# Fitting a minibinder to a strand edge on primosomal protein N'

An exposed strand edge poses two chemical problems: its backbone needs hydrogen-bond partners, and the mixed polar and nonpolar surface around it needs side chains that can compete with water. Here that site belongs to primosomal protein N' (replication factor Y), a superfamily II helicase, and the binder is a miniprotein of 83 residues. All structures and outcomes below are computed, so they are plausible predictions that no experiment has checked.

Target sequence: MPKKIAVNHGQEGICPNCNEKMSSVSPQHFSCSKCQQHYIEQYICPICQQSAQMIKGCGSINYICQTDGLISSSKVIFHYLPE

Starting binder: QVIDLDRMSDRMLRRAIRFARRLGVDLRRFRRKYREFMRWRLENGGRPPRTRRERRHYQIIALIMALAAEGKAQLFLDWLAAQ

Modelled complex:
Amino acid sequence: MPKKIAVNHGQEGICPNCNEKMSSVSPQHFSCSKCQQHYIEQYICPICQQSAQMIKGCGSINYICQTDGLISSSKVIFHYLPE
Amino acid sequence: QVIDLDRMSDRMLRRAIRFARRLGVDLRRFRRKYREFMRWRLENGGRPPRTRRERRHYQIIALIMALAAEGKAQLFLDWLAAQ
């Protein structure tokens, strides 16, 4: 049974522990200097709760759920998992 | 994972189309998903693609959507990420 991770339904780029804005270290990798913690960014479909894929290009970002199709960036859930 | 389509070439697109066809995508399904993505983009404040690079991005998204309907999007996404 996969481990259920309790995270905030937080805003993009916001530390789940201290709610401060994080710095991007590399793609999907974030660092919160206040908590001294690194996180891996995940995109979660709000309909089925499964991973969504982020695809970017031409100044746009698209989130695709394999079950539910295109997910608006305003509705996709950002999870930050400690690494 | 993050997939950045700005680095895609016409050659990579042709290879991606061949791979998607081997996974079962036909022209009618592709065209339907392309129209669906175009409609979604316009409804969300986007515009039609005007450059070759933009059209490539739309084509790739349409291929992913068509493969997702058959449960094969992850195979295609893994292939893209390896390019």
């Amino acid at each position: 049974m996969p481990k259920k991770i309790a995270v905030n339904h937080g805003q993009e780029g916001i530390c789940p522990n201290c709610n401060e804005k994080m710095s991007s270290v590399s793609p999907q990798h974030f660092s919160c200097s206040k908590c001294q913690q690194h996180y891996i960014e995940q995109y979660i479909c709000p309909i089925c709760q499964q991973s969504a894929q982020m695809i970017k290009g031409c100044g746009s970002i698209n989130y695709i759920c394999q079950t539910d199709g295109l997910i608006s960036s305003s509705k996709v859930i950002f999870h930050y998992l400690p690494e | 994972q993050v997939i950045d389509l700005d680095r895609m070439s016409d050659r990579m697109l042709r290879r991606a189309i061949r791979f998607a066809r081997r996974l079962g995508v036909d022209l009618r399904r592709f065209r339907r998903k392309y129209r669906e993505f175009m409609r979604w983009r316009l409804e969300n404040g986007g515009r039609p693609p005007r450059t070759r690079r933009e059209r490539r991005h739309y084509q790739i998204i349409a291929l992913i959507m068509a493969l997702a309907a058959e449960g094969k999007a992850q195979l295609f996404l893994d292939w893209l990420a390896a390019q």

The binder's N-terminal strand pairs with target Met54 and Lys56, while its second, third and fourth helices reach the neighbouring strands and loops. Each mutant is made from, and compared with, the template, meaning the best design so far.

## The helices facing target Asn62 and Leu70

What happens on changing binder methionine 65 to tyrosine?

Prediction: Binding is about the same, and the template stays. In the third helix, Met65 rests against target Leu70, whereas the tyrosine meets Gly69. Binder Ile61 loses target Ile55 and Ile64 while binder Ile3 picks up Ile55, so the changes may offset one another.

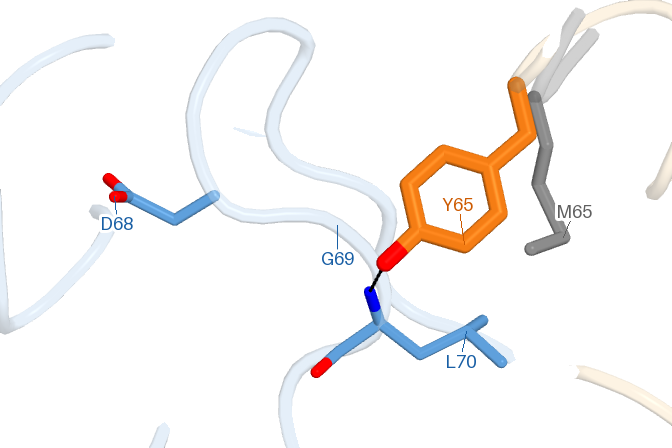
Methionine 65 to tyrosine beside target Asp68, Gly69 and Leu70, with the old side chain gray, the new one orange and target residues blue. Each close-up shows one of several predicted models, with close polar atoms joined by dashes; only those that persist from model to model count as bonds in the text.

What about phenylalanine 37 to tyrosine together with isoleucine 61 to methionine?

Prediction: This mutant outperforms the template in silico and replaces it. Tyr37, in the second helix, keeps the ring's contacts with target Asn62 and Leu70 and adds a hydrogen bond to Asn62. Flexible Met61 retains target Ile55 and Ile64 and also reaches Asn62. Either substitution could explain the gain.

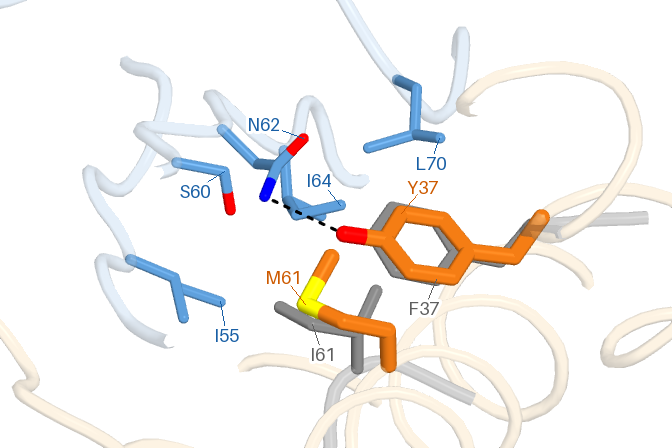
Phenylalanine 37 to tyrosine and isoleucine 61 to methionine near target Ile55, Asn62, Ile64 and Leu70.

How do methionine 65 to leucine and alanine 73 to asparagine fare?

Prediction: Expected affinity hardly moves, and neither is kept. Leucine covers target Leu70 as methionine does, and Asn73 in the fourth helix meets target Gln66 more fully than alanine. Binder Ile3, however, loses its backbone bond to target Met54.

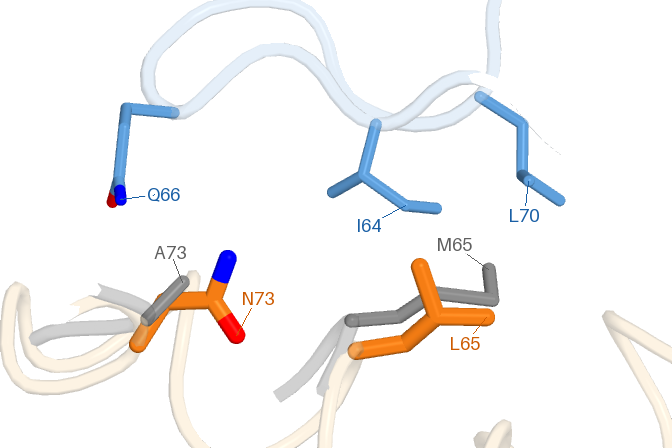
Methionine 65 to leucine and alanine 73 to asparagine near target Ile64, Gln66 and Leu70.

## The strand edge and the Cys58 loop

What follows from changing leucine 5 to glutamate?

Prediction: Modelled binding is weaker. This loop residue still touches target Ile55 and bonds to the Lys56 backbone, but binder Val2 and Ile3 lose some packing. A carboxylate is probably a poorer neighbour than leucine for nonpolar Ile55.

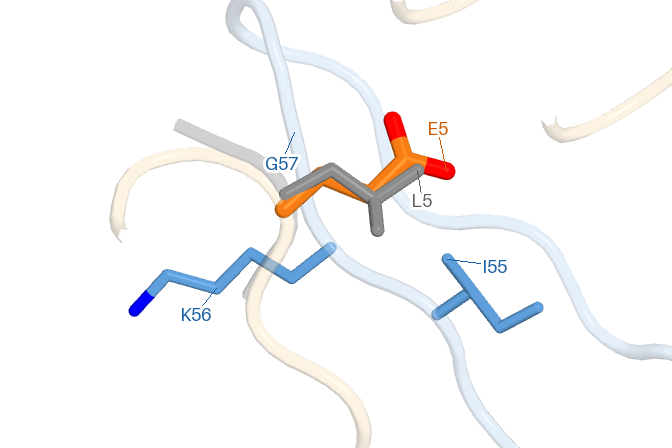
Leucine 5 to glutamate beside target Ile55, Lys56 and Gly57.

What comes of combining glutamine 1 to tyrosine, histidine 57 to asparagine and methionine 61 to tyrosine?

Prediction: The mutant greatly underperforms in silico. In the template, the Gln1 backbone bonds to target Gln28 and Gln53, His57 lies against target Gly57 and Cys58, and Met61 spans target Ile55, Asn62 and Ile64. The mutant cannot be placed reliably on the target, so contacts cannot identify the cause.

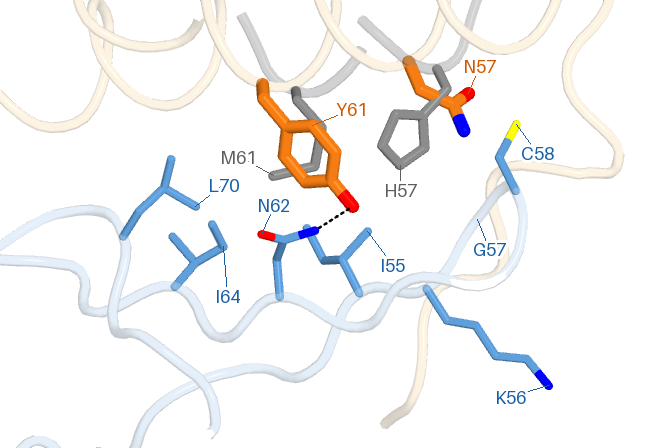
Methionine 61 to tyrosine and histidine 57 to asparagine near target Ile55, Gly57, Cys58, Asn62 and Ile64.

And isoleucine 3 to glutamate with leucine 5 to aspartate?

Prediction: The pair is expected to reduce affinity sharply. Ile3 and Leu5 pair with the target backbone and lean on target Gln53 and Ile55, respectively. With acids in their place, no dependable bound arrangement emerges, perhaps because stripping water from the charges costs too much.

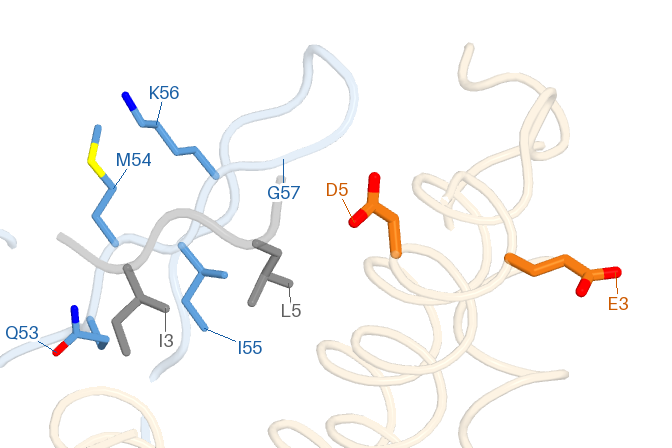
Isoleucine 3 to glutamate and leucine 5 to aspartate, overlaid on the template's pose, along target Gln53 to Gly57.

What does histidine 57 to glutamine do?

Prediction: Computed binding is stronger, and this becomes the template. Where the histidine in the third helix simply rests on target Gly57 and Cys58, glutamine hydrogen-bonds to the Cys58 backbone. Binder Leu5, Tyr37 and Tyr58 also gain contact with this loop, which together seems to outweigh binder Asp6 letting go of it.

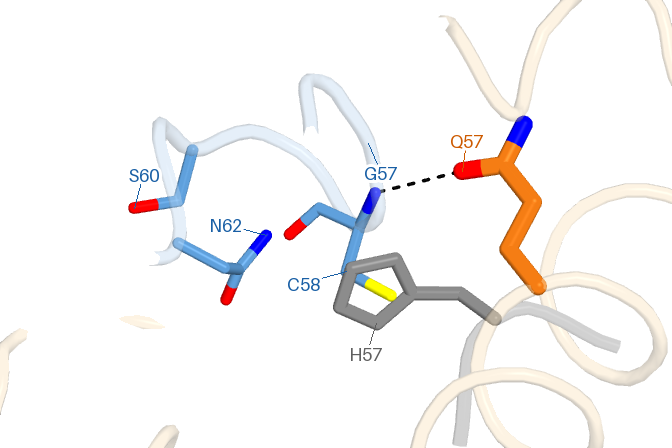
Histidine 57 to glutamine near target Gly57, Cys58, Ser60 and Asn62.

## The Gln66 loop and the central patch

How does the binder respond to asparagine 44 to glutamine, alanine 68 to valine and glutamine 74 to arginine?

Prediction: A large predicted gain makes this the template. Val68 extends alanine's contact with target Gln66 to Thr67 and Gly69, plausibly filling space along the loop. Arg74 hydrogen-bonds to target Gln66, as the Gln74 backbone does before the change. Position 44, previously without steady contact, grazes target Ser60, which binder Arg41 now also meets. The three contributions cannot be separated.

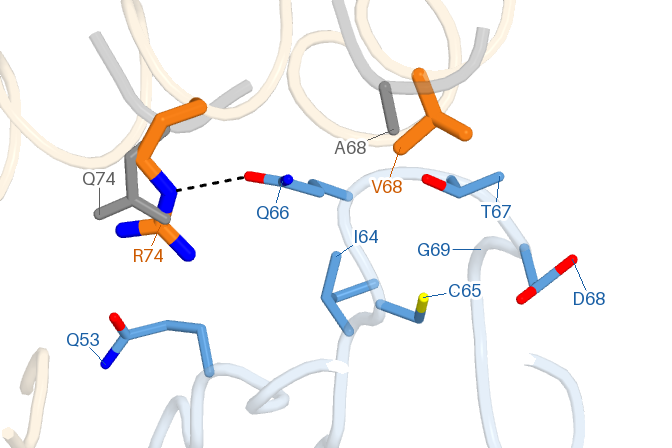
Alanine 68 to valine and glutamine 74 to arginine near target Gln53, Gln66, Thr67 and Gly69.

What about isoleucine 64 to alanine with valine 68 to tryptophan?

Prediction: Modelled binding is far weaker. Trp68 keeps valine's partners and adds hydrogen bonds to the backbone of target Cys65 and Gln66, but binder Ala64 scarcely reaches target Ile64. Lost nonpolar packing, or the indole's bulk, may cost more than the new bonds repay.

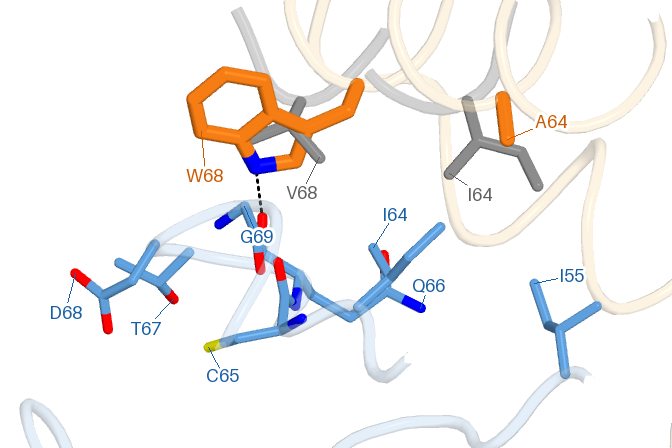
Isoleucine 64 to alanine and valine 68 to tryptophan near target Ile55 and Ile64 to Gly69.

Where do tyrosine 37 to lysine and methionine 61 to histidine lead?

Prediction: They are expected to reduce affinity. Lys37 leaves target Asn62 and Leu70 to bond with Ser60 and the Cys58 backbone. His61 bonds to target Asn62 but gives up Ile55 and Ile64, and binder Trp40 loses target Leu70 and Ile71. The polar links appear to be a poor trade for nonpolar coverage.

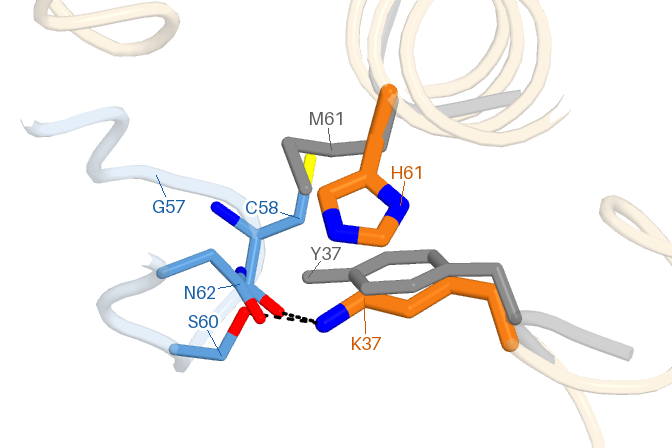
Tyrosine 37 to lysine and methionine 61 to histidine, with the template overlaid on the new pose, near target Cys58, Ser60 and Asn62.

## The turn from Cys58 to Ser60

What is the effect of arginine 41 to lysine, glutamine 57 to glutamate and arginine 74 to valine?

Prediction: The mutant underperforms in silico. Lys41 bonds to target Ser60 instead of the Cys58 backbone. Glu57, lacking glutamine's donor group, also loses its bond to that backbone, and Val74 touches target Gln66 without arginine's hydrogen bond. Any of these could matter.

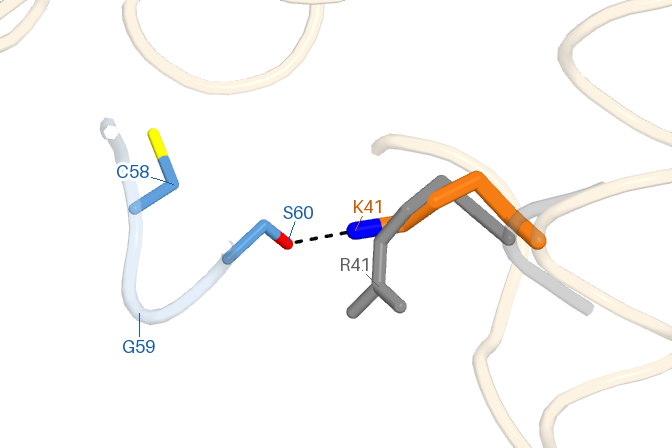
Arginine 41 to lysine beside target Cys58, Gly59 and Ser60.

And arginine 41 to phenylalanine alone?

Prediction: This substitution is predicted to weaken binding. The ring lies against target Cys58 but cannot reproduce arginine's hydrogen bond to its backbone, and binder Trp40 loses target Ile71 and Ser72. A long hydrogen-bond donor seems better suited to this turn.

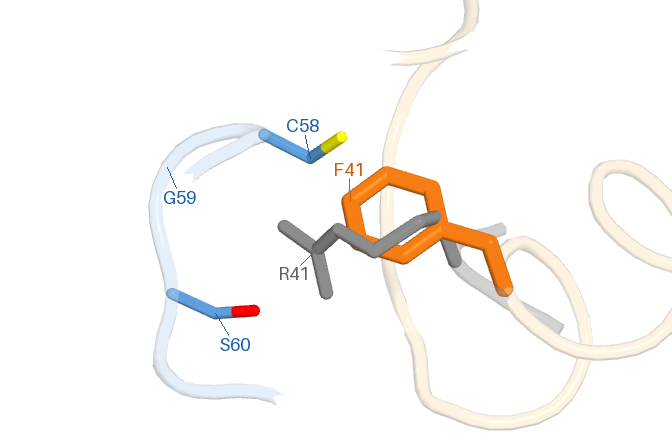
Arginine 41 to phenylalanine beside target Cys58, Gly59 and Ser60.

## Across the binder's strand and helices

What does isoleucine 3 to tyrosine bring?

Prediction: It brings a predicted loss. Backbone pairing with target Met54 and Lys56 survives, but packing against Gln53 and Ile55 disappears. The branched aliphatic side chain apparently contributes something that pairing alone does not.

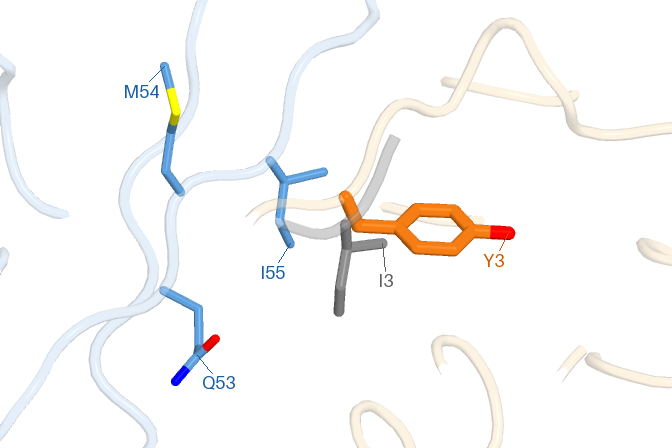
Isoleucine 3 to tyrosine beside target Gln53, Met54 and Ile55.

How do tyrosine 34 to methionine, glutamine 57 to histidine and valine 68 to alanine compare with the template?

Prediction: Computed binding is much weaker. Position 34 has no lasting target contact either way. His57 touches target Cys58 without glutamine's bond to its backbone, binder Arg41 loses its own bond there, and Ala68 only brushes the target's Gln66 loop. A looser hold on both loops is the likely cause.

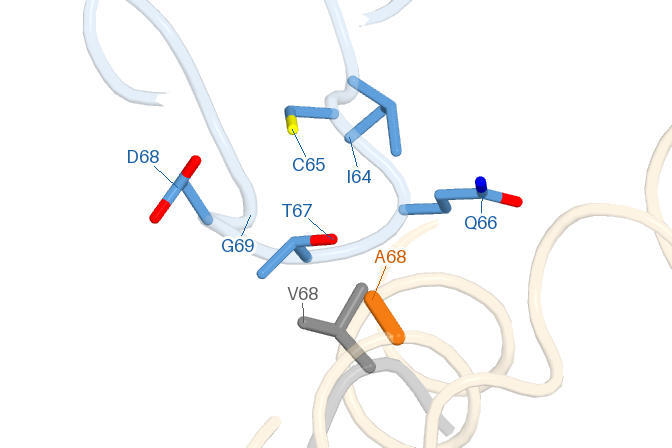
Valine 68 to alanine beside target Ile64 to Gly69.

What happens with methionine 12 to glutamine?

Prediction: Expected affinity is essentially unchanged, and methionine stays. Neither side chain engages the target steadily from the first helix, and the contacts gained elsewhere bring no evident benefit.

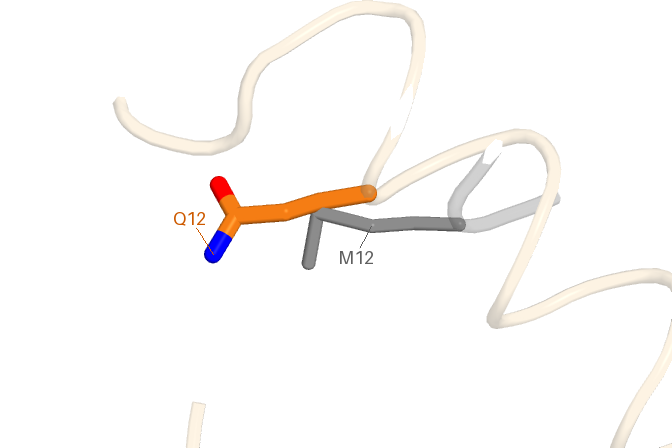
Methionine 12 to glutamine, with no target residue near enough to draw.

What does methionine 61 to tyrosine do on its own?

Prediction: It underperforms the template in silico. Tyr61 hydrogen-bonds to target Asn62 and the Ile55 backbone but loses methionine's contact with target Ile64. Binder Leu5, Tyr37 and Trp40 also lose contacts, suggesting that the rigid ring disturbs the surrounding fit.

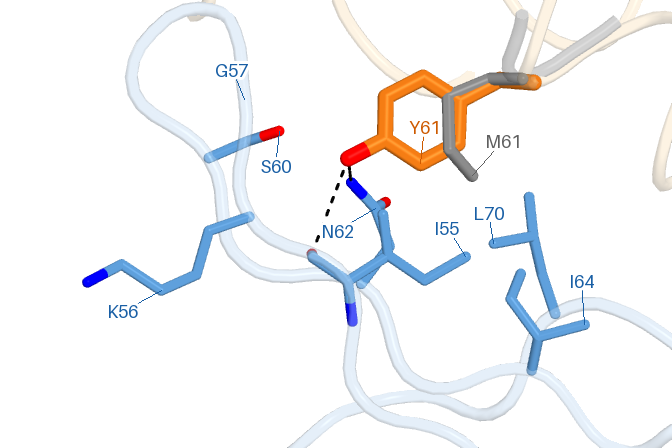
Methionine 61 to tyrosine near target Ile55, Asn62, Ile64 and Leu70.

How does valine 2 to leucine fare?

Prediction: Modelled binding stays about level, and valine is retained. Leucine still lies against target Met54 and Lys56, and losing valine's contacts with target Gln28 carries no apparent net cost.

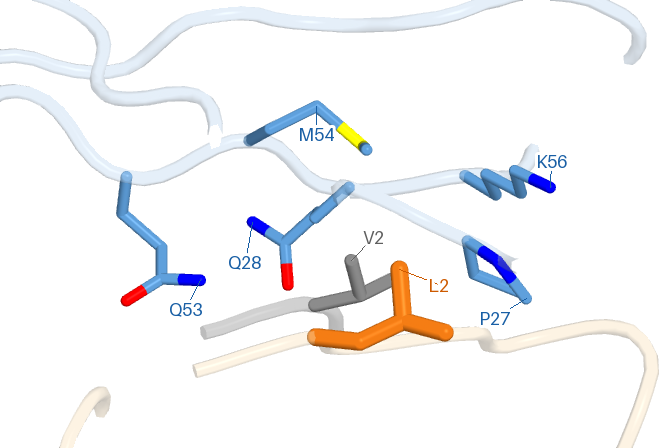
Valine 2 to leucine near target Gln28, Met54 and Lys56.

## The whole interface

The best design carries phenylalanine 37 to tyrosine, asparagine 44 to glutamine, histidine 57 to glutamine, isoleucine 61 to methionine, alanine 68 to valine and glutamine 74 to arginine. Its interface is modelled with confidence, and its predicted binding is far stronger than the starting binder's.

Final binder: QVIDLDRMSDRMLRRAIRFARRLGVDLRRFRRKYREYMRWRLEQGGRPPRTRRERRQYQIMALIMALVAEGKARLFLDWLAAQ

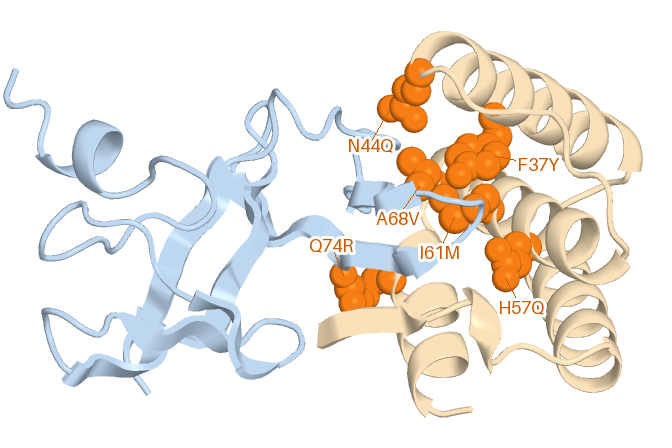
The final complex, with the target pale blue, the binder pale orange and side chains that differ from the start as orange spheres.

The predictions favor a binder strand paired with target Met54 and Lys56, with aliphatic side chains at positions 3 and 5 covering target Ile55. At the center, they favor flexible, nonpolar Met61 and binder Ile64 against target Ile64, with aromatic Tyr37 and Trp40 over target Leu70. Long donors, Arg41 and Gln57, suit the backbone of target Cys58. Medium-sized Val68 and hydrogen-bonding Arg74 appear to suit the target's Gln66 loop, although neither is tested alone. Binder positions 2, 12, 65 and 73 tolerate the substitutions tried.

The predictions disfavor acids at binder positions 3 and 5, aromatic rings at 3, 41 and 61, and new hydrogen bonds that come at the expense of nonpolar packing.